The target was a DUF961 domain-containing protein from Eubacteriales, and the sequence used may represent one domain of it. The binding site lay mostly on its strands, which presented aromatic and aliphatic side chains alongside charged ones, with further contacts on helical and loop residues.

Target sequence: MSKLVGFRRFTSKKNGKDYCVAEVVTPFNQRELNAGAVGSKTEQVFMPENQYDLLKTSDIGKELQFDYELSGGRAYLVNVTVK

Starting binder, a nanobody (VHH): QVQLVESGGGLVQAGGSLRLSCAASGSISDFHLVGWYRQAPGKQRELVAAIANNGKGLYGDFVKGRFTISRGNAKNTVYLQMNSLSVEDTAVYYCAALRGLSVELIFQYWGQGTQVTVSS

Modelled complex:
Amino acid sequence: MSKLVGFRRFTSKKNGKDYCVAEVVTPFNQRELNAGAVGSKTEQVFMPENQYDLLKTSDIGKELQFDYELSGGRAYLVNVTVK
Amino acid sequence: QVQLVESGGGLVQAGGSLRLSCAASGSISDFHLVGWYRQAPGKQRELVAAIANNGKGLYGDFVKGRFTISRGNAKNTVYLQMNSLSVEDTAVYYCAALRGLSVELIFQYWGQGTQVTVSS
Repeated sequence: MSKLVGFRRFTSKKNGKDYCVAEVVTPFNQRELNAGAVGSKTEQVFMPENQYDLLKTSDIGKELQFDYELSGGRAYLVNVTVK
Repeated sequence: QVQLVESGGGLVQAGGSLRLSCAASGSISDFHLVGWYRQAPGKQRELVAAIANNGKGLYGDFVKGRFTISRGNAKNTVYLQMNSLSVEDTAVYYCAALRGLSVELIFQYWGQGTQVTVSS
């Protein structure tokens, strides 16, 4: 369960490519809480290229859902849905 | 840290079946994907199947309906049921898990591997 808390576009200085990154938070699971975790864990999610314009300010706080495909012996994040 | 332990490999005749198990040191729901890679001698490691934290199974094209990935009743286990095996399925099979998302979805946690050998 990944909640959107921010997003941004940027150009990588290493390769000159444009990216869109979602900043998400996910609750610690019960095992992590029992081991002393506090708050939420954070994660950066690189958006699919065809979805760089998907996220809007009104989506802050909404949950993201991720869809994957396997191709050529690899996994790809192919779709993000705002719920 | 995270530990993944495979079991269920072995020798099987062509046309036969095997069920691989992967036990994680925590819940498999802690990961975006948990899955199985394989590597035959002289070949690149390839993703066979993966299960997402919503329970959806994903399969490589070469699987062609022969394999099924599933979660066990214990929340720390993933199974790969392999049917209609052929000699081309001979490989070391690795359980792998993806916790963080990246552009390339590089799996971060790996088991030691279990050998599957299919004889004709």

All structures and binding outcomes described here were predicted by computation, and none was measured in an assay. Residues are numbered sequentially along each chain, not by an antibody scheme.

In the starting model, the binder's Leu33, Leu47, Leu58 and Leu105 covered a target patch around Tyr68, Leu70 and Ala75. Binder His32 and Leu101 both met the target's Glu43 and Phe66, while binder Arg99 formed a salt bridge with target Glu32. Each mutant was made from, and compared with, the current lead, meaning the best design up to that point.

## Glu104Trp

Replacing Glu104 in CDR3 with tryptophan gave a mutant that ranked far worse than the starting design. The glutamate had only grazed the target's Ala75, yet with tryptophan the binder could not be placed reliably. So slight a contact did not explain the drop, though added bulk or lost charge may have contributed.

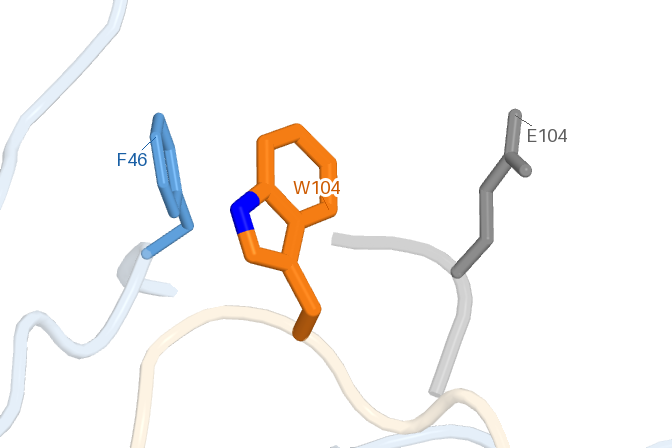
Glu104Trp overlaid on the earlier pose near target Phe46, with the old side chain in gray, the new one in orange and the target in blue. In every panel, a dashed line is a polar contact in that particular model; only those that persist from model to model count as bonds in the text.

## Leu101Ile

The CDR3 mutant Leu101Ile also ranked far worse. Leucine had packed against target Val45, Phe66 and Tyr68 while its backbone hydrogen-bonded to Glu43, and isoleucine yielded no dependable complex. Both are similarly hydrophobic, so moving the branch closer to the backbone probably spoiled the fit.

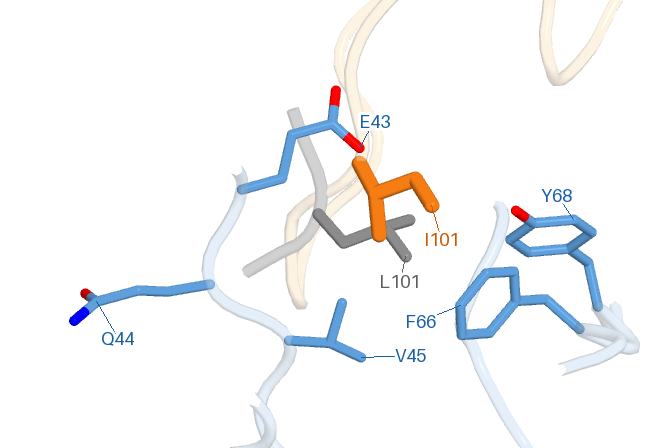
Leu101Ile with target Glu43, Val45, Phe66 and Tyr68.

## Leu33Asp

In CDR1, Leu33Asp ranked far worse than the current lead. The leucine had rested on the target's Tyr68, whereas the mutant's position on the target was uncertain. Aspartate is costly to remove from water and was likely a poor partner for an aromatic ring.

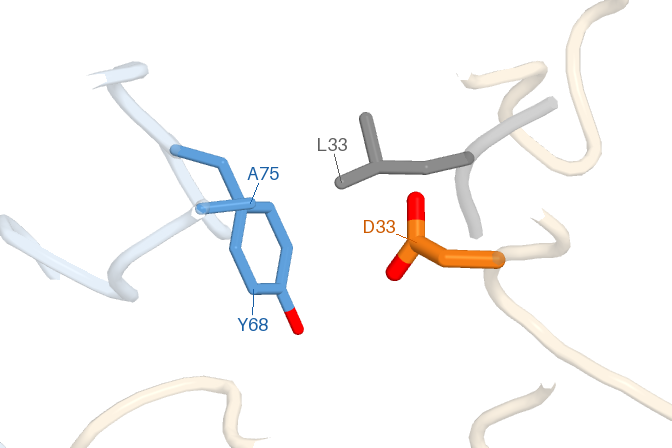
Leu33Asp beside target Tyr68 and Ala75.

## Val103Asp

With Val103Asp in CDR3, the design ranked far worse. Valine had lain against target Phe46, and no convincing arrangement emerged with aspartate. Its short side chain may have put a charge where the ring needed a nonpolar surface.

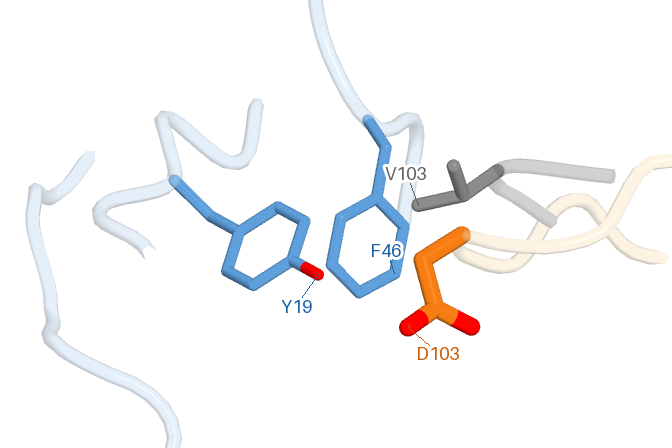
Val103Asp with target Tyr19 and Phe46.

## Val103Glu

Val103Glu, at the same position, ranked far better and became the current lead. Glutamate kept the packing against target Phe46, while binder Leu101 lost its contact with target Tyr68. Being one methylene longer than aspartate, glutamate could plausibly lay its carbon stem on the ring and keep its charge in water. The contacts did not show why it so outperformed valine.

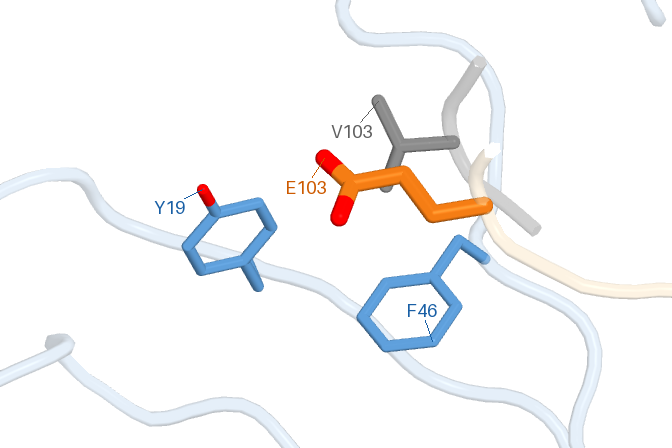
Val103Glu with target Tyr19 and Phe46.

## Phe107His

Added to the lead carrying Glu103, the CDR3 replacement Phe107His ranked far worse. Phenylalanine had made only marginal contact with target Ala75, but histidine left the complex poorly defined. The phenyl ring may have supported the shape of CDR3, since its target contact alone could not account for the result.

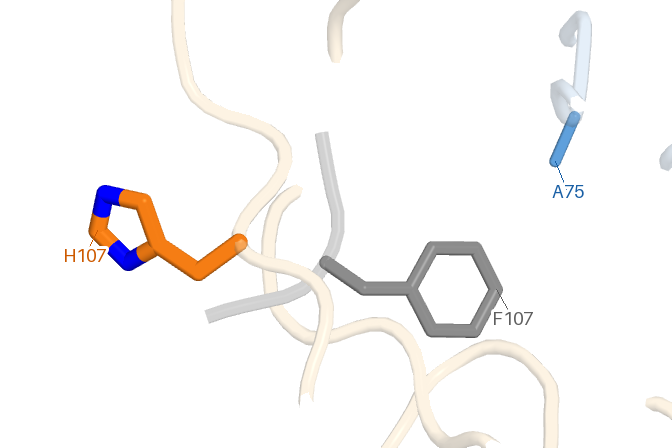
Phe107His near target Ala75.

## Leu33Tyr

The Leu33Tyr mutant in CDR1 ranked far worse. Where leucine had packed against target Tyr68, tyrosine gave no trustworthy placement. Aromatic rings can stack favorably, but this position may have lacked room for a rigid ring and its hydroxyl.

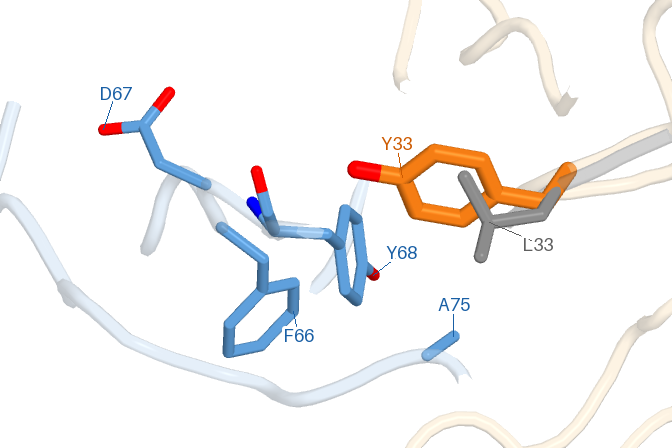
Leu33Tyr superimposed on the earlier pose, with target Phe66, Asp67, Tyr68 and Ala75.

## Leu101Phe

Leu101Phe in CDR3 ranked far worse than the current lead. In that lead, leucine touched target Phe66 and made a backbone hydrogen bond to Glu43, but the mutant had no reliable binding mode. Phenylalanine preserved the nonpolar character, which again suggested that shape mattered here.

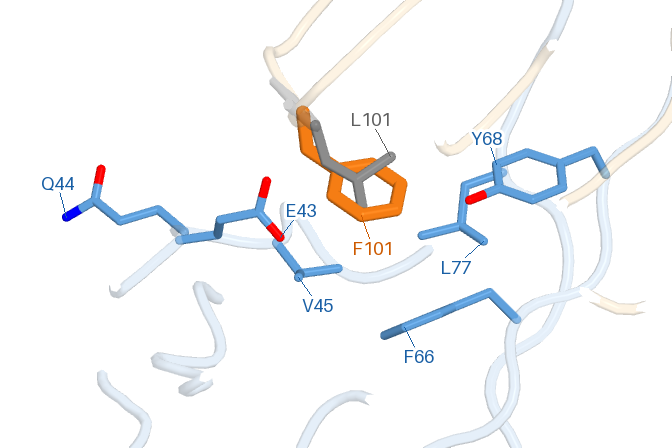
Leu101Phe among target Glu43, Val45, Phe66, Tyr68 and Leu77.

## Leu101Tyr

Tyrosine at the same site, Leu101Tyr, likewise ranked far worse. The model was too uncertain to show whether leucine's contacts with target Glu43 and Phe66 survived. A hydroxyl did not rescue the aromatic ring, consistent with a space fitted to leucine.

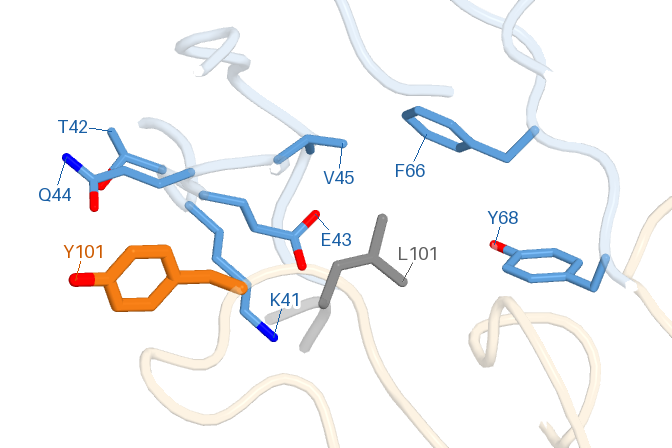
Leu101Tyr laid onto the earlier pose, with target Lys41 through Val45, Phe66 and Tyr68.

## Leu33Trp

The CDR1 replacement Leu33Trp ranked far worse. Leucine's packing on target Tyr68 gave way to a complex that could not be modelled with confidence. Taken with the aspartate and tyrosine mutants, this suggested that position 33 needed both nonpolar character and moderate size.

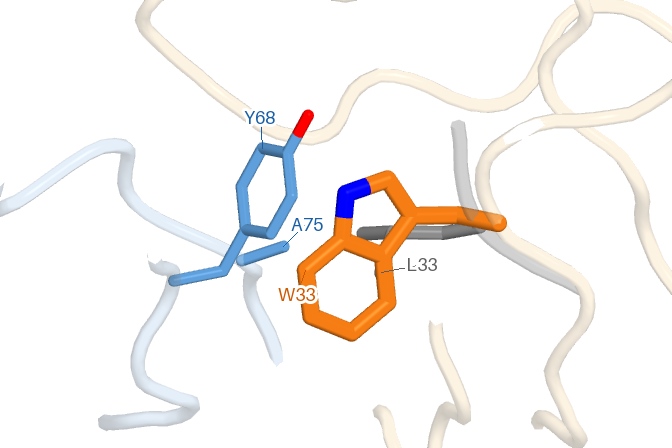
Leu33Trp overlaid on the earlier pose beside target Tyr68 and Ala75.

## Leu105Ser

Introducing Leu105Ser into CDR3 made the design rank far worse. The leucine had nestled among target Tyr68, Ala75, Tyr76 and Leu77, and with serine the binder found no clear placement. A small polar side chain presumably could not cover this largely hydrophobic patch.

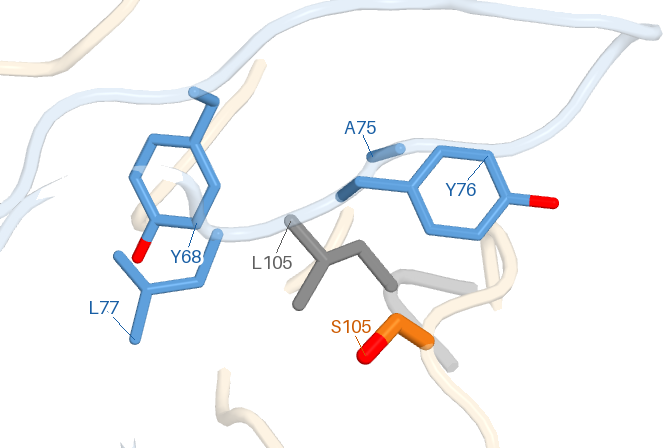
Leu105Ser with target Tyr68, Ala75, Tyr76 and Leu77.

## Gly26Lys

Gly26Lys in CDR1 ranked worse and was not kept. Glycine and lysine each only brushed the target's Arg31. Elsewhere, new packing appeared between binder His32 and target Glu43, binder Leu101 and target Tyr68, and binder Glu103 and target Tyr19. These gains did not explain the lower rank, which might have reflected a positive charge near Arg31 or the loss of glycine's backbone freedom.

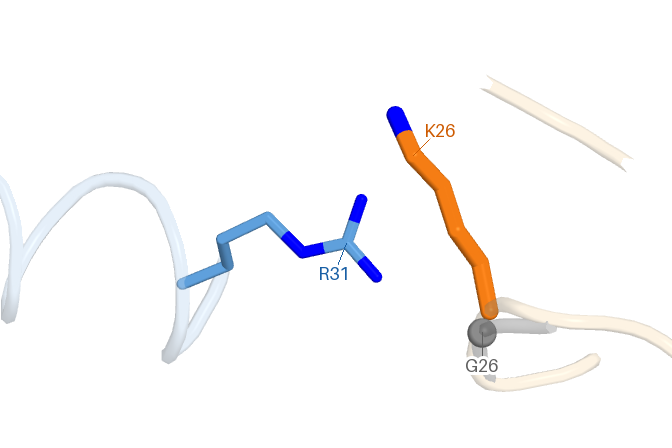
Gly26Lys near target Arg31, with the old binder laid onto the new pose.

## Ser102Gly

The CDR3 mutant Ser102Gly ranked better and was carried forward with Glu103. Position 102 had only a glancing contact with target Phe46 before and after, but its neighbors engaged further. Binder Glu103 now packed against and hydrogen-bonded to target Tyr19, and binder Glu104 formed a salt bridge with target Arg74. Glycine allows backbone angles that other residues disfavor, which may have let the loop present both glutamates more effectively.

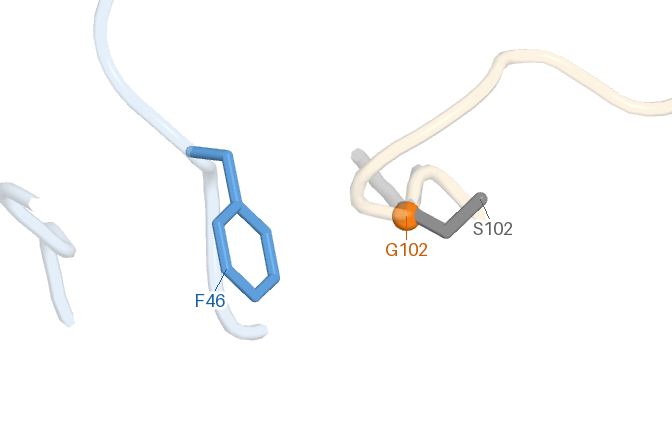
Ser102Gly beside target Phe46.

## Ala52Leu

In CDR2, Ala52Leu ranked far worse than the new lead. Alanine had sat against target Tyr68, and the leucine mutant could not be positioned with any certainty. Because a methyl group already reached the ring, the larger side chain probably crowded it.

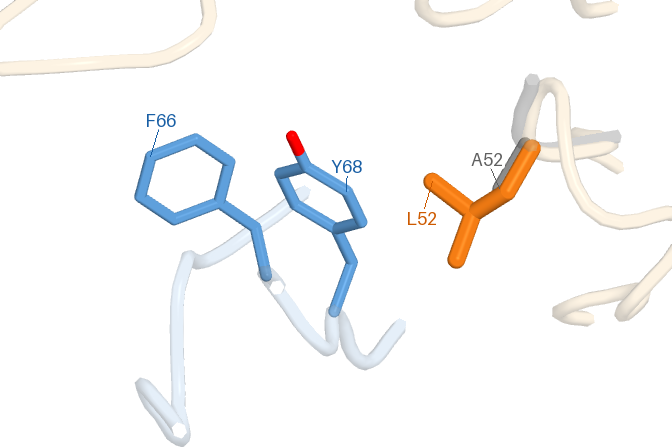
Ala52Leu superimposed on the earlier pose, with target Phe66 and Tyr68.

## Leu105Asp

Leu105Asp in CDR3 ranked far worse. It removed the leucine that contacted target Tyr68, Ala75, Tyr76 and Leu77, and no credible complex resulted. As with serine, lost hydrophobic packing was the likely cause, perhaps compounded by the cost of burying a charge.

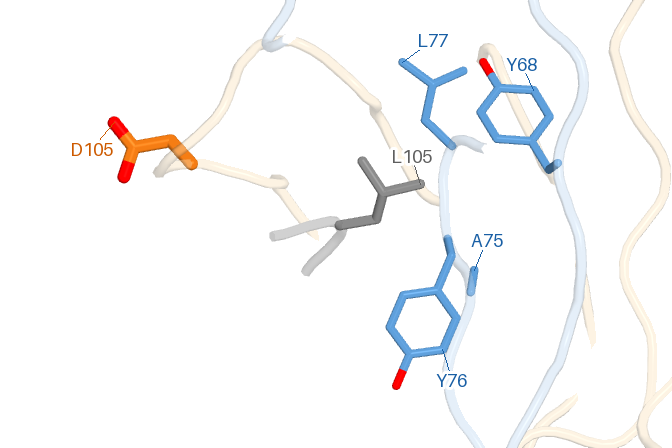
Leu105Asp laid onto the earlier pose, with target Tyr68, Ala75, Tyr76 and Leu77.

## Gly100Asn

With Gly100Asn in CDR3, the design ranked better and became the current lead. Glycine had scarcely reached target Lys41 and Glu43, whereas asparagine hydrogen-bonded to Lys41. Binder His32 also gained packing on target Glu43. Binder Leu101, whose contacts shifted between models, recovered its backbone hydrogen bond to Glu43 and lost packing on target Val45. A neutral amide suits a surface bearing both charges, so the new bond may have helped, together with these nearby adjustments.

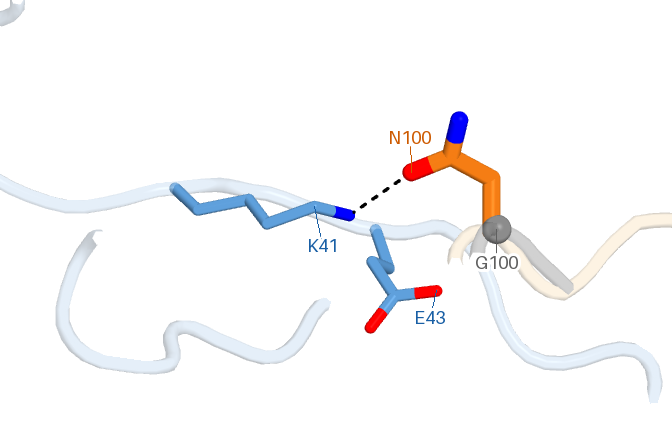
Gly100Asn with target Lys41 and Glu43.

## The best design and what the target favored

The best design overall combined Val103Glu, Ser102Gly and Gly100Asn, all in CDR3. It ranked far better than the starting design, and its interface was predicted with confidence.

Final sequence: QVQLVESGGGLVQAGGSLRLSCAASGSISDFHLVGWYRQAPGKQRELVAAIANNGKGLYGDFVKGRFTISRGNAKNTVYLQMNSLSVEDTAVYYCAALRNLGEELIFQYWGQGTQVTVSS

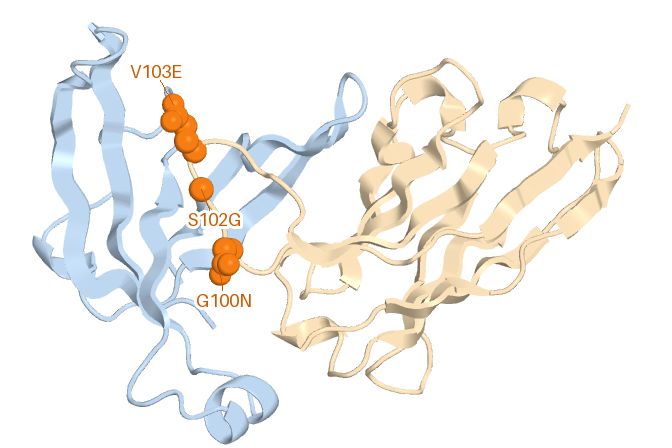
The whole final complex, with the target in pale blue, the binder in pale orange and the side chains that differ from the start as orange spheres.

The predictions favored a closely fitted aliphatic surface over the target's strands. Binder Leu33, Ala52, Leu58 and Leu105 gathered around target Tyr68, and binder Leu101 lay against target Phe66. Binder Leu47 and Ala50 covered target Leu70, with Leu47 also making a backbone hydrogen bond to target Gly73. Positions 47, 50 and 58 were never varied, so their roles rested on the modelled contacts alone.

Around that core, the predictions favored polar side chains able to reach a partner: binder Asn100 for target Lys41, and binder Glu103 for target Tyr19 and Phe46. Glycine was preferred to serine at position 102, and came with a salt bridge from binder Glu104 to target Arg74. The binder's unvaried Ser25, His32 and Arg99 added polar contacts with target Arg31, Glu43 and Glu32, respectively.

In the binder, the predictions disfavored aromatic rings at positions 33 and 101, isoleucine at 101, leucine at 52, aspartate at 33, 103 or 105, and serine at 105. They also argued against Glu104Trp, Phe107His and, less strongly, Gly26Lys, so having little contact with the target did not make a position safe to change.